# Reading a nanobody interface on a rhodanese-related sulfurtransferase

The target is a rhodanese-related sulfurtransferase from Romboutsia lituseburensis, or possibly one domain of it.

Target sequence: MKFFYDLFKGKKYSDIDGEELKEMIKNDKKLILLDVRSKGEHSSFNIPKSKNIPLGELSLSLDKLKSYKDRNIVVYCASGARSRSGAKILTKNGFENVYNLKGGVYSYKK

Starting nanobody (VHH): QVQLVESGGGLVQPGRSLRLSCAASGYSIRTKVMAWYRQAPGKQRELVASIGILGKAEYADSVKGRFTISRDNGKNTVYLQMNSLKPEDTAVYYCNVNFTNYWGQGTQVTVSS

The site spans a helical face (E19, E20, E23, M24, N27), strand residues including S14, V98 and Y99, and loop residues including K12, D70, N72, E96 and N97. Numbering runs sequentially along each chain, not by an antibody scheme. All structures and changes in binding here come from computation, not experiment. Each variant is made from, and compared with, the best design so far, called the incumbent.

## Across the binding loops

What does K32Q do in CDR1? The modelled interface deteriorates. The lysine hydrogen-bonds to the target's N72 and N97. Glutamine is shorter and uncharged, and although it can form such bonds, this variant has no reliable placement on the target.

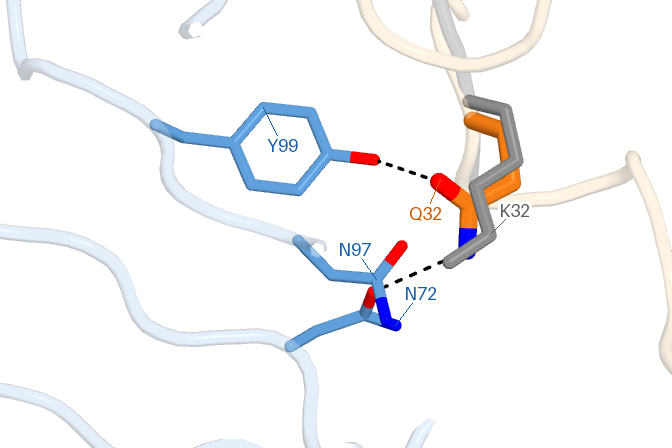
K32Q near target N72, N97 and Y99, with the old side chain gray, the new one orange and target residues blue. Each close-up shows one of several predicted models, with close polar atoms joined by dashes; only those that persist from model to model count as bonds in the text.

What about Y102W, at the end of CDR3? The modelled interface is about the same. Neither ring keeps a consistent contact with the target, and the starting design remains the incumbent.

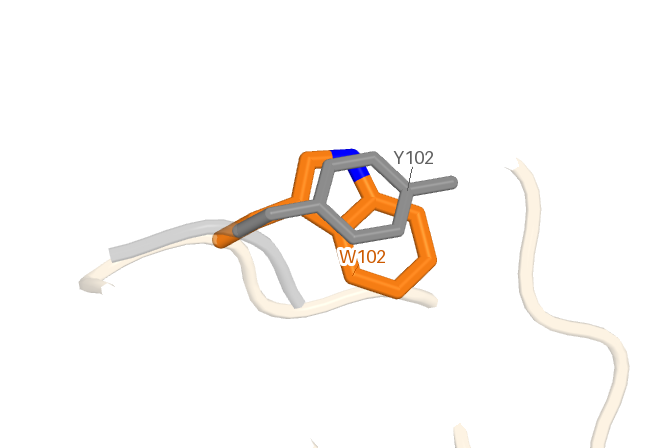
Y102W, with no target residue close enough to be drawn.

How does CDR2 respond to L54P? Here the modelled interface deteriorates. Leucine lies against the target's E19, E20 and E23, whose side chains offer carbon stems beneath their charges. Proline has less reach and constrains the backbone, either of which might explain why the pose becomes uncertain.

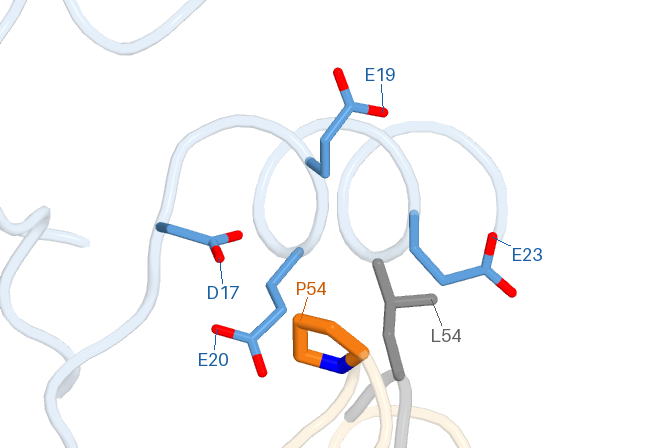
L54P, laid onto the earlier design's pose, near target D17, E19, E20 and E23.

And V33P, in CDR1? The result is a poorer modelled interface, with no dependable pose. Valine rests against the target's S14. Proline removes a backbone NH and may distort the loop beside that strand.

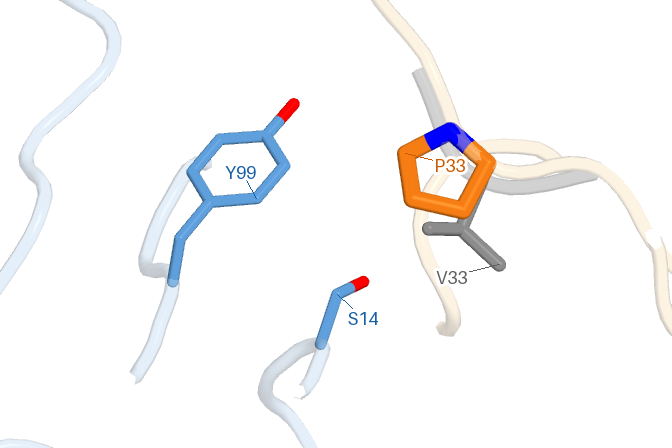
V33P near target S14 and Y99.

What follows from T31N+L54F+N101Q, one edit in each CDR? The modelled interface deteriorates. In the incumbent, T31 touches the target's M24 and hydrogen-bonds to N72 and, through backbone, Y99. Binder L54 covers the helix glutamates, and binder N101 bonds to the target's K12. The variant cannot be placed reliably, and no single edit can be blamed.

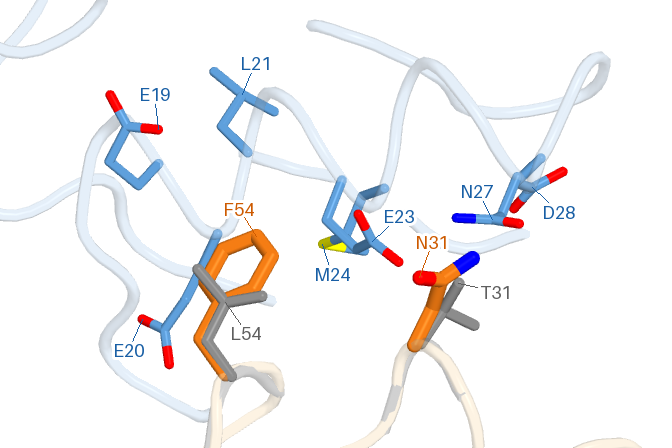
L54F and T31N, laid onto the earlier design's pose, near target E19, E20, E23, M24 and N27.

## Position 32 and the surrounding loops

How does the adjacent pair K32Q+V33L fare? It weakens the modelled interface. With no trustworthy pose, the old contacts with the target's N72, N97 and S14 have no clear replacements. Since K32Q alone also loses ground, this says little about leucine.

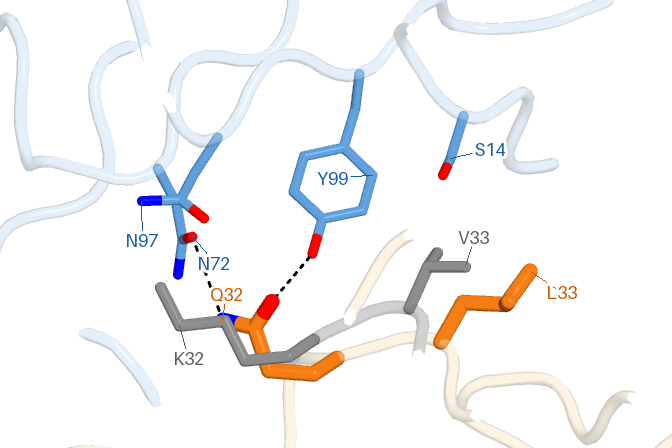
K32Q and V33L near target S14, N72, N97 and Y99.

What happens with K32Q+Y102W? The modelled interface improves, and this variant becomes the incumbent. Q32 keeps the hydrogen bonds to the target's N72 and N97 and adds Y99, while W102 grazes the target's E96. The pose shifts: binder T31 gives up its bonds to N72 and Y99, binder V33 gains contact and a backbone hydrogen bond with Y99, and binder N98 bonds to N97. Neither edit helps alone, so the gain appears to need both, perhaps because together they favor the new seating.

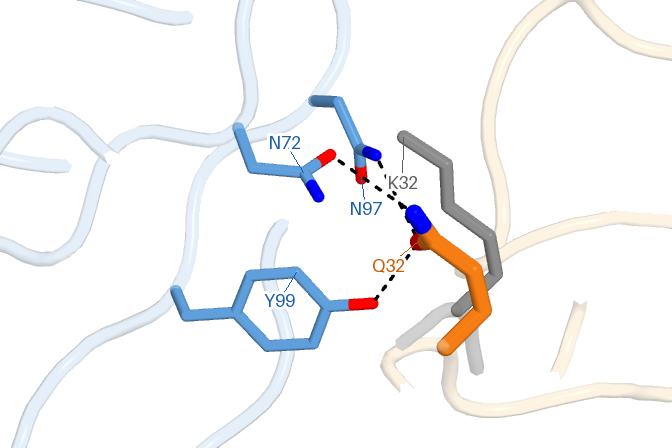
K32Q near target N72, N97 and Y99.

Where does R30H, in CDR1, lead? The modelled interface deteriorates sharply. Arginine lies against the target's N27, whereas histidine leaves the pose unresolved. A short, rigid ring may be a poor substitute for a long, flexible cation beside an acidic helix.

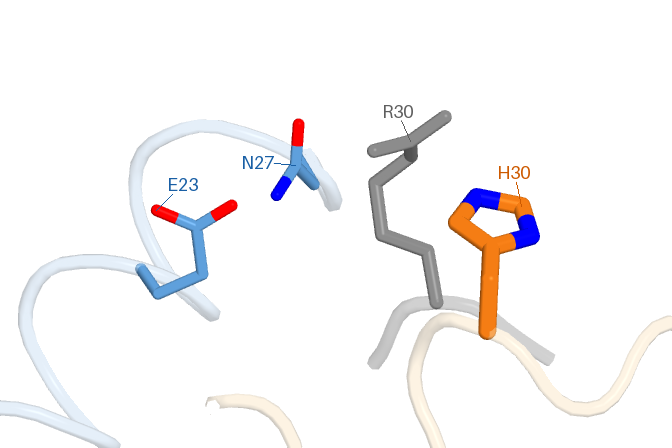
R30H near target E23 and N27.

What of T31I+I53P+N98Y, spread over all the CDRs? The modelled interface is far poorer, and no convincing pose emerges. In the incumbent, T31 meets the target's M24 and N27, and I53 covers E20, E23 and M24. Binder N98 hydrogen-bonds to the target's S14, N97 and V98 backbone while resting against Y99. Both the helix and strand contacts are edited at once, so their shares cannot be separated.

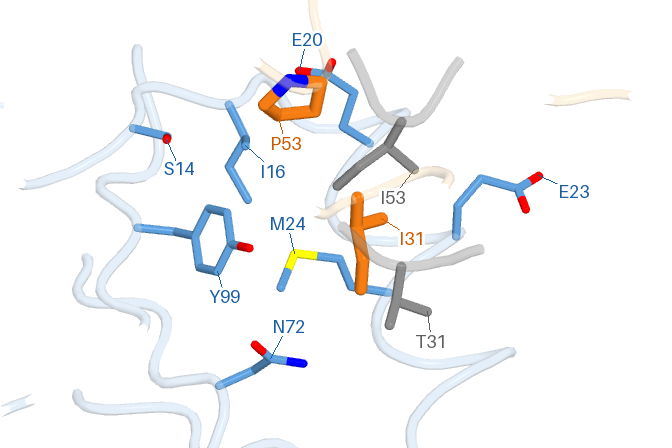
T31I and I53P near target E20, E23, M24, N72 and Y99.

## CDR3 and the target's strands and loops

What does removing a side chain with N101G do? The modelled interface holds roughly level. The pose moves, but neither this incumbent's asparagine nor the glycine has a lasting target contact. The edit is not kept.

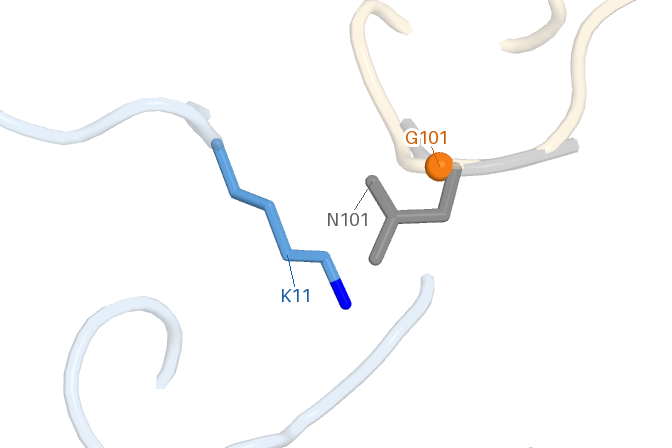
N101G near target K11.

How does N98L+T100I turn out? A large deterioration of the modelled interface follows, and the pose is uncertain. Leucine cannot make the side-chain hydrogen bonds of binder N98, while binder T100 only brushes the target's E96 and N97. Losing the polar network is a plausible cause, though the pair does not isolate it.

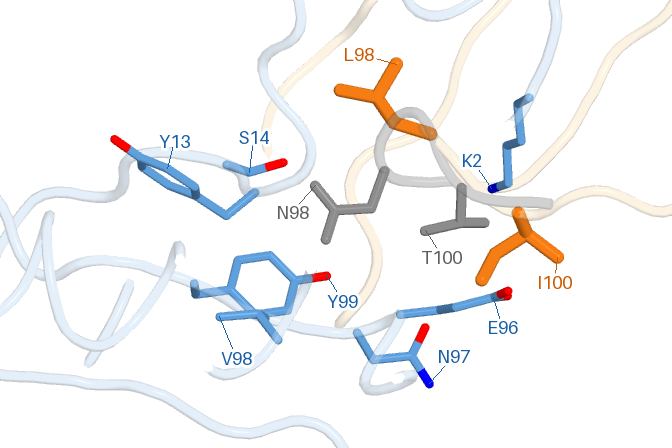
N98L and T100I near target S14, E96, N97, V98 and Y99.

And T100S, which removes just a methyl group? The modelled interface improves, and serine is carried forward. Threonine skims the target's E96 and N97, and serine skims G10 and E96. Such faint contacts do not explain the gain.

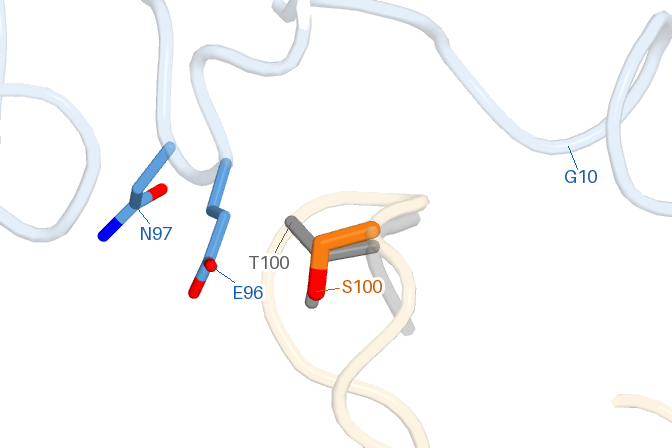
T100S near target G10, E96 and N97.

What comes of W102R? The modelled interface deteriorates greatly. By now tryptophan both lies against the target's E96 and hydrogen-bonds to it. Arginine keeps that contact, forms a salt bridge with E96 and bonds to N97. Elsewhere, binder T31 regains its backbone bond to the target's Y99 and binder F99 meets S14, but Q32 loses N97 and V33 loses Y99. An attractive charge pair apparently does not repay the rearrangement around it.

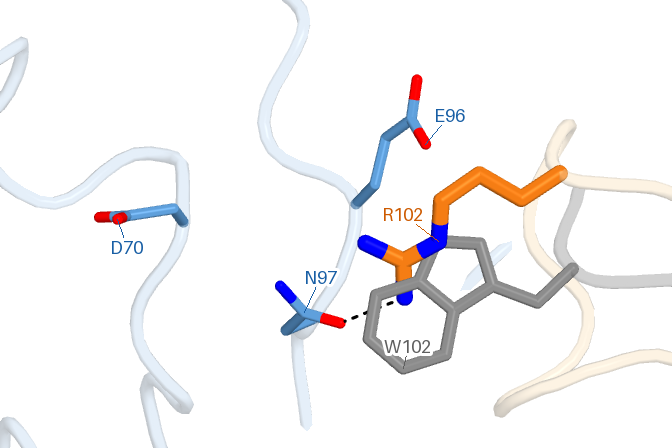
W102R near target D70, E96 and N97.

What does N98Y do on its own? It leaves the modelled interface much worse, without a credible pose. Asparagine's compact amide can both donate and accept hydrogen bonds among the target's S14, N97 and V98, and a bulky phenol probably cannot fit the same network. This edit could by itself account for the loss with T31I+I53P+N98Y.

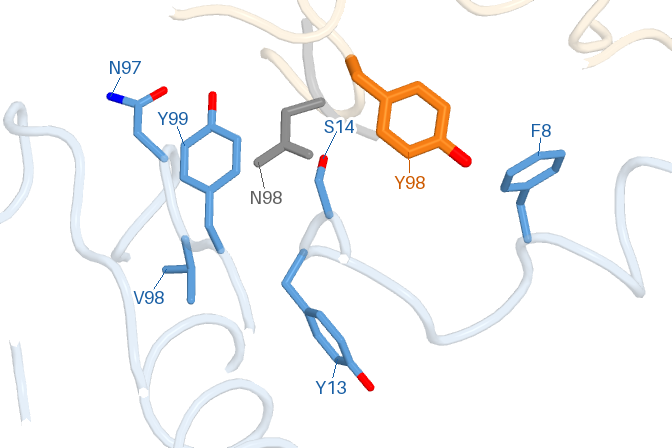
N98Y near target Y13, S14, N97, V98 and Y99.

What is the effect of V33L+F99H+N101G, across CDR1 and CDR3? The modelled interface improves, and all three edits enter the incumbent. L33 retains the backbone bond to the target's Y99, though not valine's packing against S14 and Y99. Binder F99 rests against the target's K12, whereas H99 only grazes K12 and S14. Binder N101 brushes K11, whereas G101 makes a backbone hydrogen bond to the target's E96, and W102 loses its own bond there. Glycine's flexibility may allow that exchange, but N101G alone was neutral in an earlier incumbent, so the credit stays with the group.

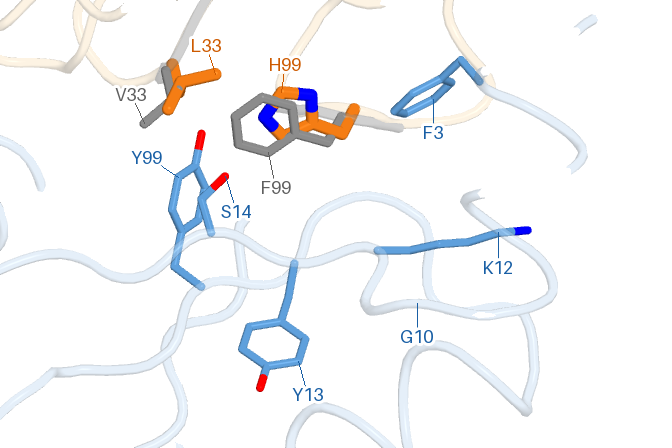
F99H and V33L near target K12, Y13, S14 and Y99.

## CDR1 and the edge of the helix

How does Y27I, early in CDR1, play out? The modelled interface improves, and the edit is kept. Tyrosine hydrogen-bonds to the target's N97, while isoleucine scarcely reaches it, and the pose shifts. The contacts alone do not explain this, although a smaller side chain may let the loop settle differently.

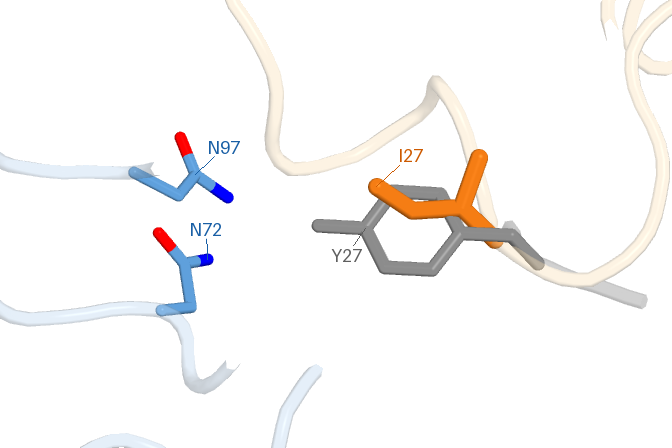
Y27I near target N72 and N97.

What about R30Y? The modelled interface deteriorates. Tyrosine still lies against the target's N27, but neighbouring binder T31 loses contact with M24. As with histidine, a ring seems to serve less well than arginine's flexible, charged chain.

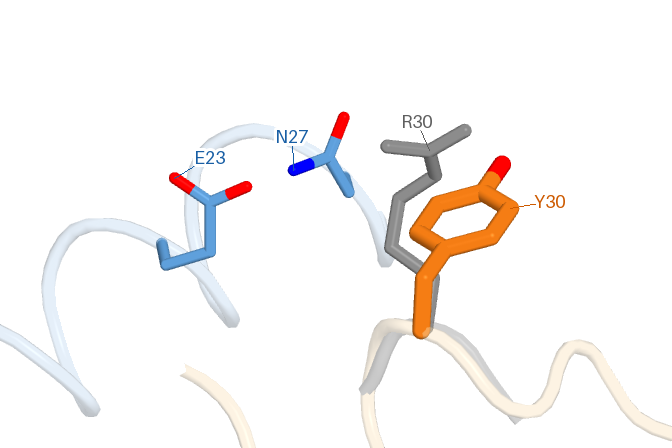
R30Y near target E23 and N27.

What does T31N+S100N bring, in CDR1 and CDR3? A steep deterioration of the modelled interface results. Threonine touches the target's M24 and N27 and makes a backbone bond to N72. Asparagine keeps only N27, also bonding to its backbone. Binder N100, like serine, stays peripheral, skimming the target's K12 as well as E96. Binder Q32 and W102 gain bonds to N72 and E96 respectively, but I53 loses E20, G101 loses E96 and W102 loses D70. The disturbance is widespread and cannot be assigned to either edit.

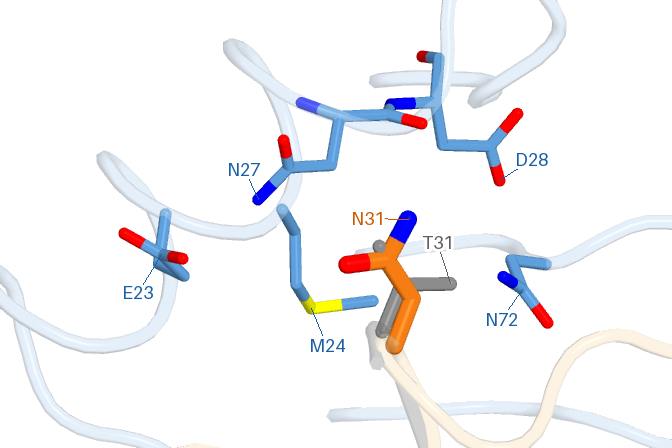
T31N near target E23, M24, N27, D28 and N72.

## The whole interface

The best design overall carries Y27I+K32Q+V33L+F99H+T100S+N101G+Y102W. Its modelled interface is far better than the starting one and is predicted with confidence.

Final sequence: QVQLVESGGGLVQPGRSLRLSCAASGISIRTQLMAWYRQAPGKQRELVASIGILGKAEYADSVKGRFTISRDNGKNTVYLQMNSLKPEDTAVYYCNVNHSGWWGQGTQVTVSS

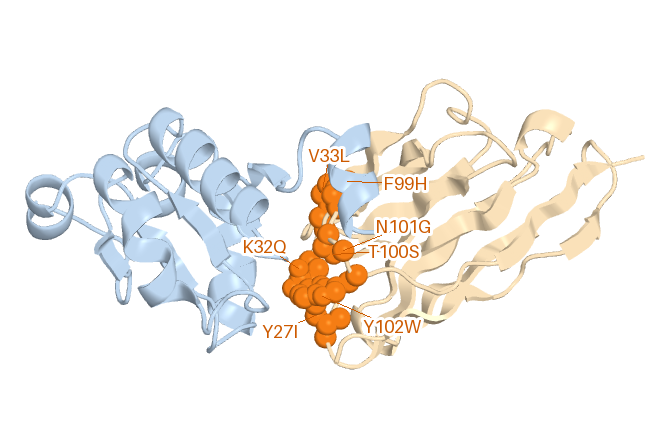
The final complex, with the target pale blue, the binder pale orange and side chains that differ from the start as orange spheres.

## What this target wants

Along the target's helix, the predictions favor binder R30 against N27, the small, branched T31 against M24 and N27, and the aliphatic I53 and L54 across the face from E19 to M24. Positions 31 and 53 were edited only in combinations, so their requirements are less certain.

Around the target's S14, N97, V98 and Y99, they favor compact hydrogen-bonding groups: asparagine at binder position 98, a backbone free to bond at 33, and glutamine at 32 when paired with tryptophan at 102. That tryptophan ends up spread against the target's D70, E96 and N97. At the margins, they favor binder I27 and S100, with G101 and H99 supported only together with L33.

The predictions disfavor proline at 33 or 54, histidine or tyrosine at 30, tyrosine at 98 and arginine at 102. Here, an added salt bridge or a lost hydrogen bond says less about predicted binding than how the loops sit together.